Mutating a minibinder against prefoldin subunit 5

The target was prefoldin subunit 5 from Dimargaritaceae.

Target sequence: MADISAQIAKYEAFVTDQLQPDLATVLADRDAVYERIAEYLKLRNNIEILDRQQLTSLKTQVDLGSNFYVQAHVPDTTYVYVNVGQGFHLQMTHAEALEYIARKDTQLQGQADKLSQKANHIKAQIRTVYLALAEIMQLGAGKP

Starting minibinder: MKMTKKEKKEENFEIFLEIIIILLRALRKKIAEAGKNGSESDIEDILAYIFLLKMALDFVVAYEEDQ

Predicted starting complex, target first:
Amino acid sequence: MADISAQIAKYEAFVTDQLQPDLATVLADRDAVYERIAEYLKLRNNIEILDRQQLTSLKTQVDLGSNFYVQAHVPDTTYVYVNVGQGFHLQMTHAEALEYIARKDTQLQGQADKLSQKANHIKAQIRTVYLALAEIMQLGAGKP
Amino acid sequence: MKMTKKEKKEENFEIFLEIIIILLRALRKKIAEAGKNGSESDIEDILAYIFLLKMALDFVVAYEEDQ
């Protein structure tokens, strides 16, 4: 009886205090990776629009926040500036940027896949602990 | 009190070893009952236990490889 109650408390605490927070962290990390992928996809799409429509200059609206926009003129679209991490932006041609984005997308998709696998393992660990809890509780219920 | 990263991993590994033992005992009991009854639902329960045991063993193997 007392040993069973101690086991139940230990395994419940393991789920609530370790496995569930670990899962939440992994899922949040994966969400951050997906957000980075979406940013690169948006940049790629904009570069492809410039290329397909042969746009060498453009006018656009710049969001200043709080729903305020200003019109901006981009007089030369030959180069783009790509955020390559740690606050660095590199000037690239469209071809260089598209190649960098493709390589970065492959890297980030791999990271997302690894995080998904880790999340699935933690989910399976949680299910396994609950199954063990059910078996322990069934044993305890069977004793007078 | 916060445990170190290493101490947390060792405790988690030990907990999963304990859980594997619990599930192996439960599996043995279910196999014995299936031998008596021959129920198809008992066989499906056995397969579900084996699947979850494999998932738990994969964790233990991965932990040992990280050592």

Every structure and binding outcome here was computed by a model, and none was measured.

The first step made two mutations in the binder's first helix, I22N and K30Y. Their predicted effect was weaker binding. I22 had rested against the target's Y11, A132 and I136, while K30 only grazed its E135. The variant could not be placed reliably on the target. Putting polar asparagine into a greasy patch seemed the likelier cause, though neither mutation was tested alone. The starting design remained the running best.

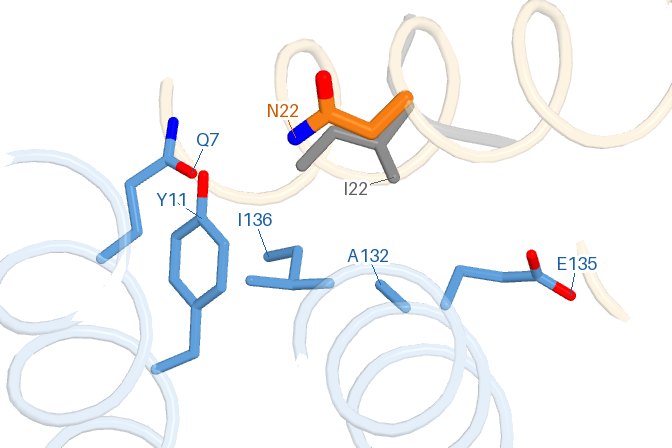
I22N, overlaid on the earlier design's pose, with the old side chain gray, the new one orange, and target residues including Y11, A132 and I136 blue. These views use one predicted model apiece and draw its polar contacts as dashes; the text goes by what most predictions agree on, which may be fewer bonds.

Next came E18D with I22R, in the same helix, and predicted affinity went down. The binder's E18 had formed a salt bridge with target K10 and a hydrogen bond to target Y11. Aspartate kept the charge but shortened the reach, and arginine brought a charge to the hydrophobic spot at position 22. Either could have hurt, and no dependable structure emerged to tell them apart.

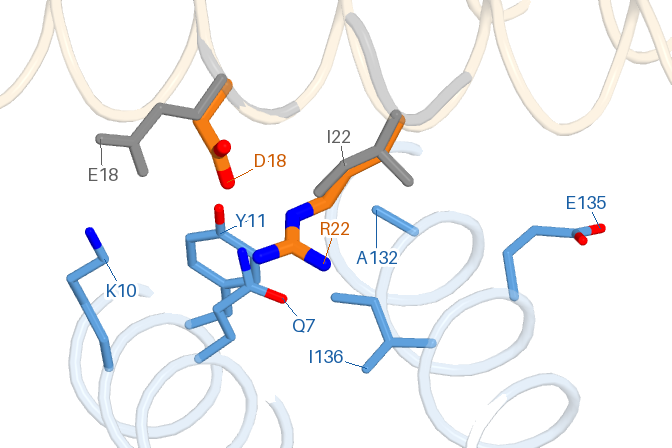
E18D and I22R, overlaid on the earlier pose, near target K10, Y11, A132 and I136.

Consider I19Y, in the middle of the first helix. Relative to the running best, it lowered the predicted affinity. I19 had nestled among the target's Y11, V129 and A132. With tyrosine the model found no convincing arrangement, perhaps because an aromatic ring was too large for that space.

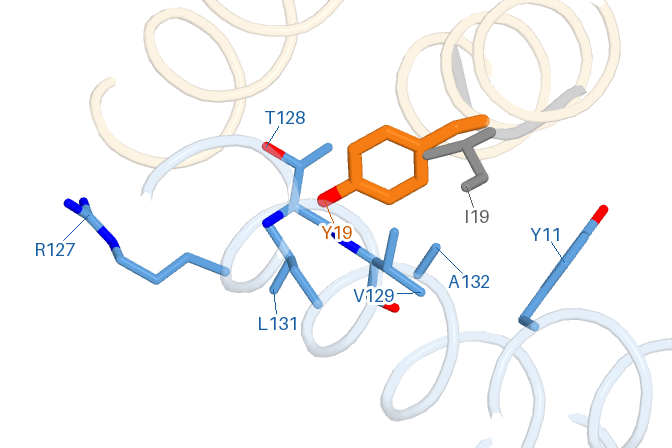
I19Y, overlaid on the earlier pose, among target Y11, V129 and A132.

The A62E variant, altered in the binder's second helix, showed better predicted binding. Alanine had made no lasting contact, whereas the longer glutamate lay against target H121 and hydrogen-bonded to it, a plausible source of the gain. Elsewhere, binder K8 gained a backbone hydrogen bond to target Q18, and binder I15 and F16 reached target K10 and T128 respectively, while some packing on target L131 and A132 was lost. A62E was carried forward in the new running best.

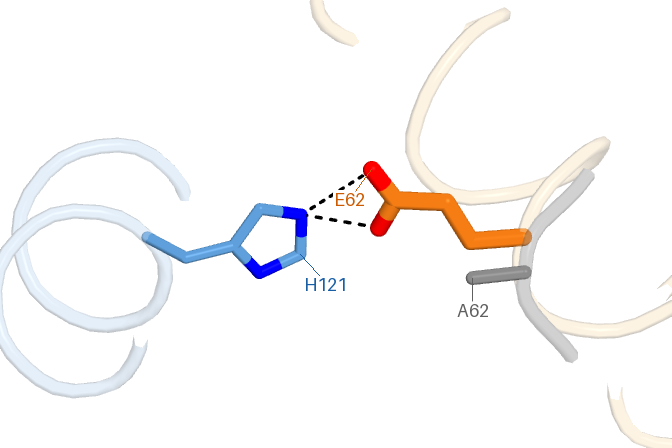
A62E beside target H121.

Our model estimated that K8Q, early in the first helix, diminished binding. Glutamine still leaned on target Q18, but it lacked the lysine's backbone hydrogen bond to that residue and its salt bridge with target D22. Losing the charge pair may have been the cost, although contacts also shifted elsewhere, with binder F16 leaving target T128 and V129. The running best was unchanged.

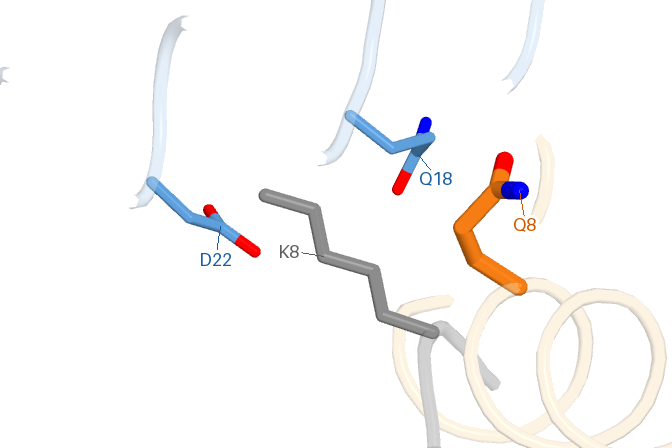
K8Q with target Q18 and D22.

The expected effect of Y49F, in the second helix, was that binding weakened. The tyrosine had lain against target E135 and hydrogen-bonded to it. Without the hydroxyl, the ring met target L131 instead, and farther away binder K8 lost its polar links to target Q18 and D22. This suggested that the bond to E135 was worth more than the replacement hydrophobic contact, and tyrosine stayed.

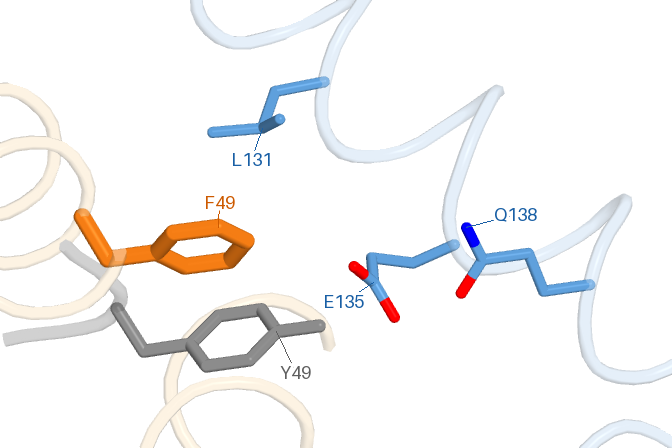
Y49F near target L131, E135 and Q138.

The next step paired M3L, in the binder's opening loop, with I19F, and predicted affinity fell sharply. M3 had only brushed target Q18, whereas I19 had been seated among target Y11, V129 and A132. The variant had no trustworthy placement. As with tyrosine, a ring at position 19 may have crowded the site, though a contribution from M3L could not be excluded.

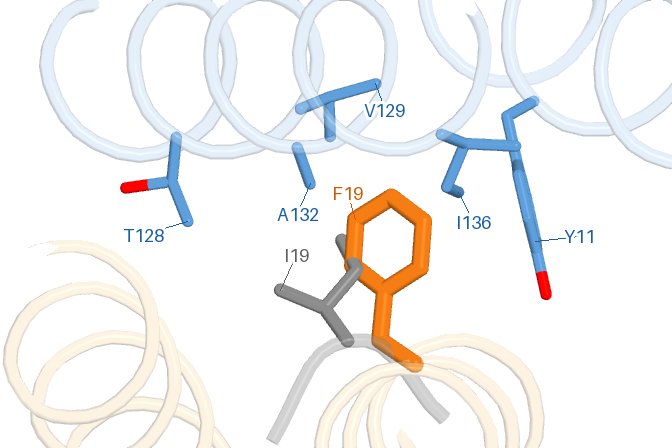
I19F among target Y11, V129 and A132.

Take E18F, in the first helix. Against the running best, the computed affinity was greatly lowered. Phenylalanine could supply neither the salt bridge to target K10 nor the hydrogen bond to target Y11 that glutamate had made, and the model could not settle on a complex. That part of the target appeared to need a charged partner able to accept hydrogen bonds.

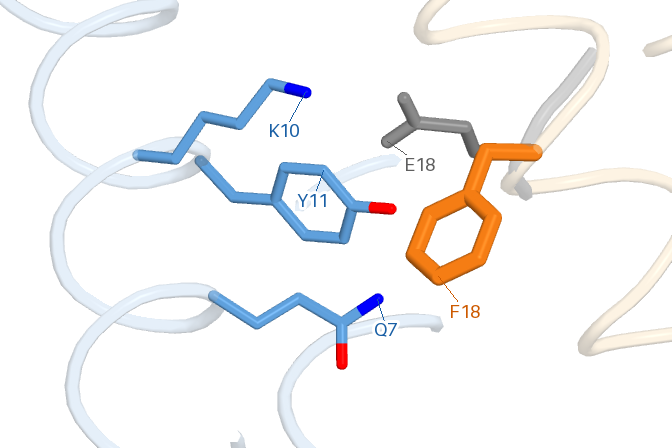
E18F, overlaid on the earlier pose, with target Q7, K10 and Y11.

The F59S variant, in the second helix, showed essentially unchanged binding in the prediction. The ring had covered target H121, A124 and Q125, and serine traded that packing for a hydrogen bond to Q125. Meanwhile, other binder residues regained contact with target L131 and A132. The gains and losses may simply have cancelled, and the running best kept F59.

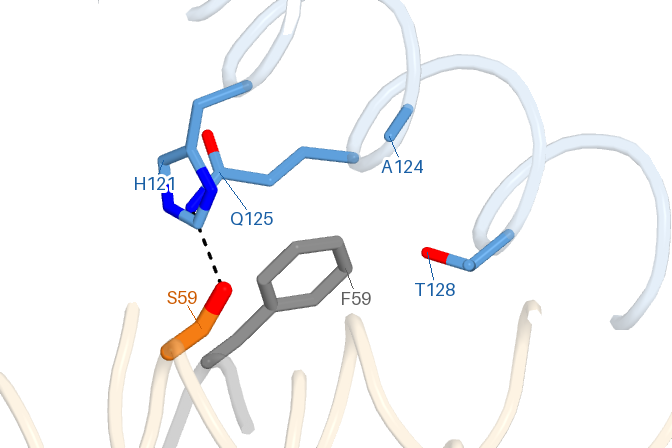
F59S facing target H121, A124, Q125 and T128.

Our model estimated that I22L, back in the first helix, made little difference to binding. Leucine touched target Y11 and I136 just as isoleucine had in the running best, and binder M55 picked up target T128. Position 22 seemed to tolerate a change of branching when size and hydrophobic character were preserved. The mutation was not adopted.

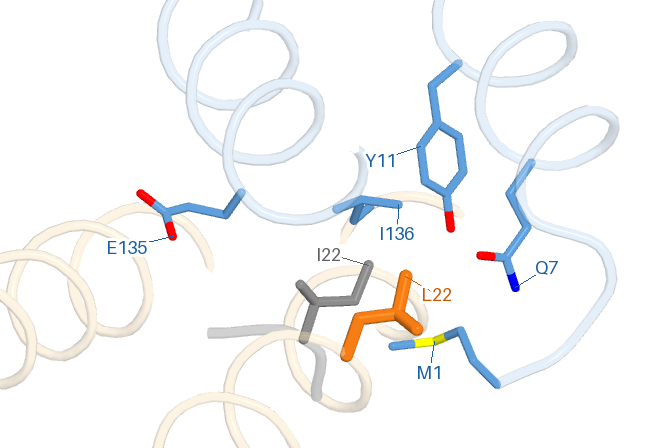
I22L near target Y11, E135 and I136.

The predicted effect of E18L was much weaker binding. Glutamate's links to target K10 and Y11 were unavailable to leucine, and no reliable bound structure was found. Since leucine is smaller than phenylalanine and also fared badly, the missing carboxylate looked a better explanation than bulk alone.

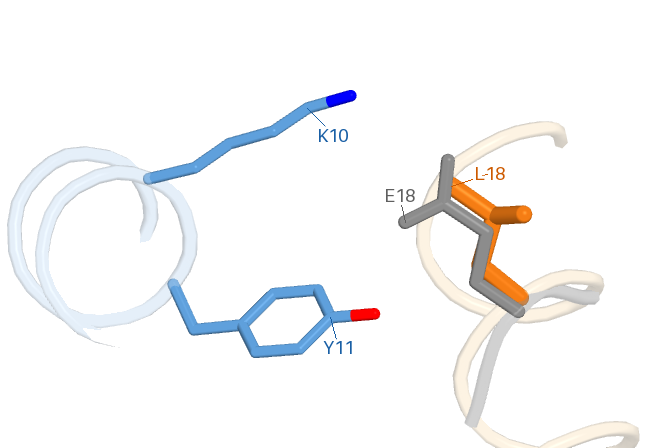
E18L beside target K10 and Y11.

With I15L, also in the first helix, predicted affinity went down. Isoleucine had spanned target K10, Y11 and F14, but leucine reached only Y11 and F14. The binder's neighbouring F16 also lost target T128 and V129, although some contacts formed elsewhere. The same swap had been harmless at position 22, so side-chain shape apparently mattered more here.

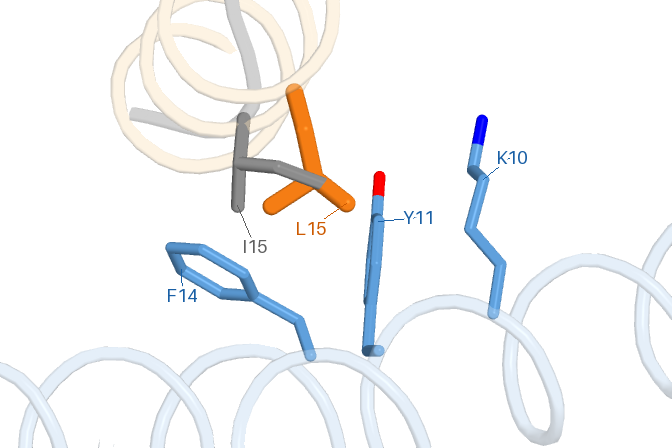
I15L against target K10, Y11 and F14.

Now consider I15W. Relative to the running best, the expected affinity was far lower. Where isoleucine had fitted against target K10, Y11 and F14, tryptophan left the model without a credible complex. Together with the leucine result, this suggested a closely fitted site where extra hydrophobic surface was no substitute for the shape of isoleucine.

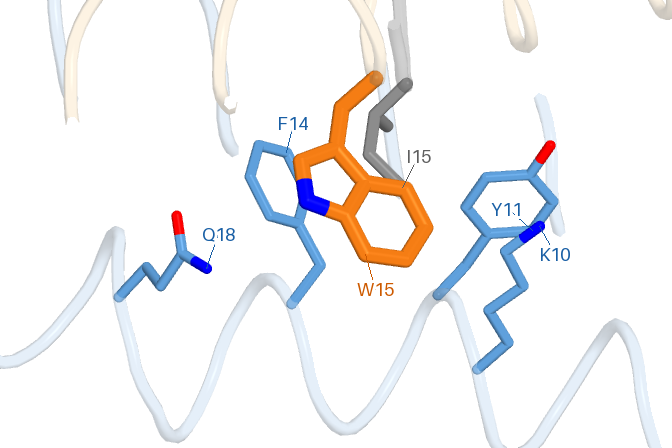
I15W with target K10, Y11, F14 and Q18.

The variant carrying K8E and I22Y showed poorer predicted binding. Glutamate at position 8 still touched target Q18, but it put a negative charge near target D22, where lysine had made a salt bridge. Tyrosine at position 22 kept target I136 and exchanged Y11 for L139, while binder I19 came away from target V129 and A132. Charge repulsion and disturbed packing were both plausible causes, and this step could not separate them.

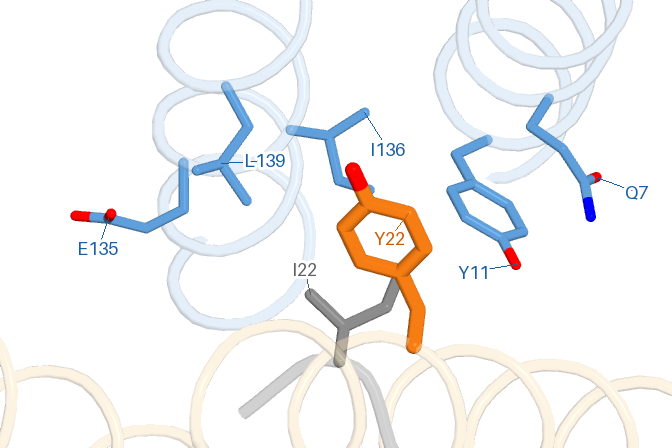
I22Y near target Y11, I136 and L139.

Our model estimated that E18L with F59H, one mutation in each helix, greatly diminished binding. E18 had held target K10 and Y11, and F59 had lain over target H121, A124 and Q125, but the new contacts could not be assigned with confidence. E18L alone had already caused a large predicted loss, so this step said little about histidine at position 59.

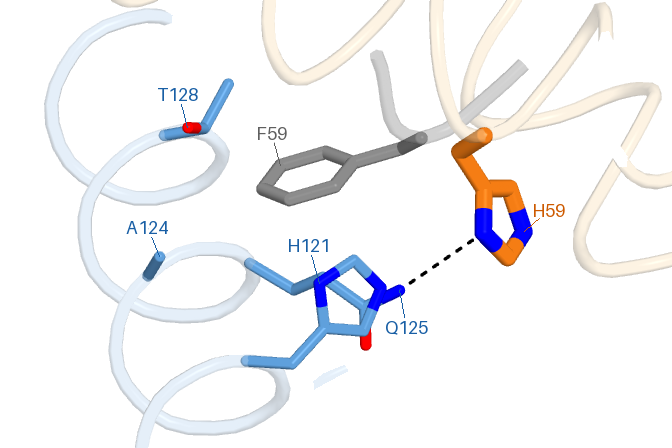
F59H facing target H121, A124, Q125 and T128.

For R25M, later in the first helix, the predicted effect was neither stronger nor weaker binding. Neither arginine nor methionine made persistent contact with the target, which probably explained why removing the charge mattered so little. The running best still carried only A62E.

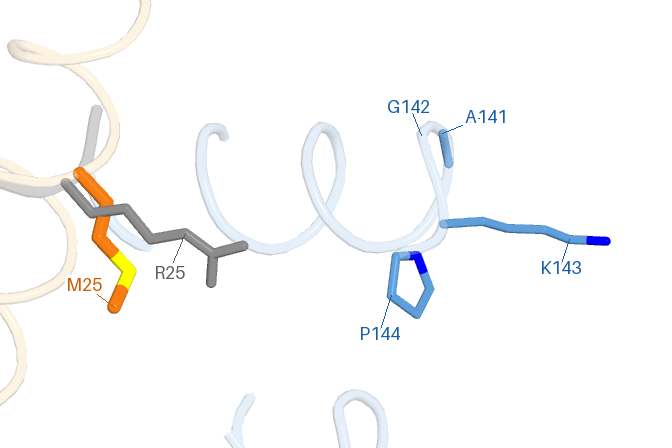
R25M with target A141, G142, K143 and P144.

Then came E11L, in the first helix, and predicted affinity went up. Glutamate had merely skimmed target F14 and Q18, whereas leucine settled against the ring of F14. A hydrophobic side chain presumably suited that aromatic surface better, extending the patch already covered by binder I15 and F16. E11L joined A62E in the running best.

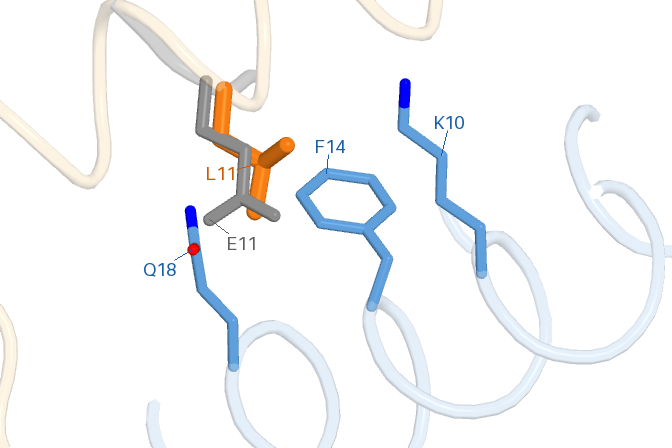
E11L near target K10, F14 and Q18.

Consider K8Q together with L23F, both in the first helix. Relative to the running best, the predicted affinity was raised, and both were kept. L23 had only grazed target E135, but phenylalanine lay across target T128, L131 and A132, and binder I22 and A26 gained contact with E135. Glutamine at position 8 gave up the salt bridge to target D22 while retaining the packing and backbone hydrogen bond to target Q18. Binder N12 lost a hydrogen bond to target Q125. Because K8Q alone had hurt an earlier design, the new ring was the likelier source of the gain, although L23F was never tried by itself.

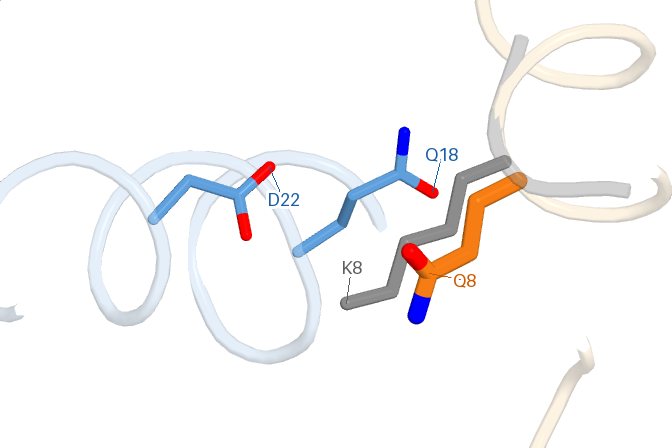
K8Q beside target Q18 and D22.

That design, carrying K8Q, E11L, L23F and A62E, was the best overall. Its interface was modelled with confidence, and it was predicted to bind far better than the starting design.

Final sequence: MKMTKKEQKELNFEIFLEIIIIFLRALRKKIAEAGKNGSESDIEDILAYIFLLKMALDFVVEYEEDQ

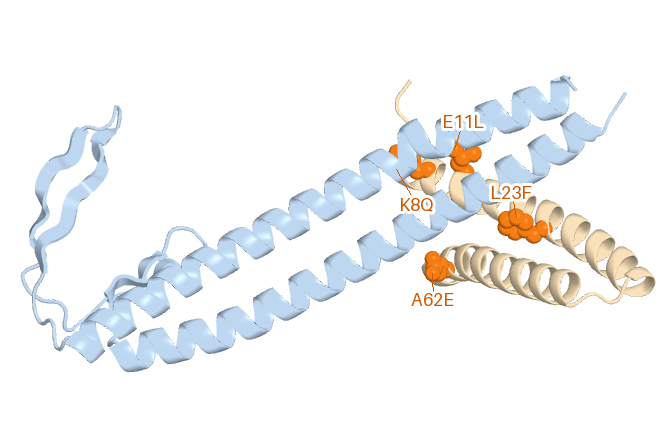
The whole final complex, with the target pale blue, the binder pale orange, and the side chains that differ from the start as orange spheres.

So what did this target want from a binder? The predictions favored a hydrophobic stripe along the binder's first helix. That meant leucine at 11 and phenylalanine at 16 against target F14, isoleucines at 15 and 19 around target Y11, isoleucine or leucine at 22 against target Y11 and I136, and probably phenylalanine at 23 over target T128, L131 and A132.

They also favored specific polar partners around that stripe: binder E18 for target K10 and Y11, binder Y49 for target E135, and binder E62 for target H121. Binder position 8 engaged target Q18, with lysine preferred to glutamine when that was the only change. Position 59 accepted serine in place of phenylalanine, and position 25 accepted methionine in place of arginine.

The changes to avoid, on these predictions, were a hydrophobic residue at binder position 18, an aromatic ring at 19, a reshaped or enlarged side chain at 15, and loss of the hydroxyl at 49. With less certainty, because they came only in pairs, the predictions also argued against a polar, charged or bulky residue at 22, a shorter acid at 18, and a negative charge at 8 facing the target's D22.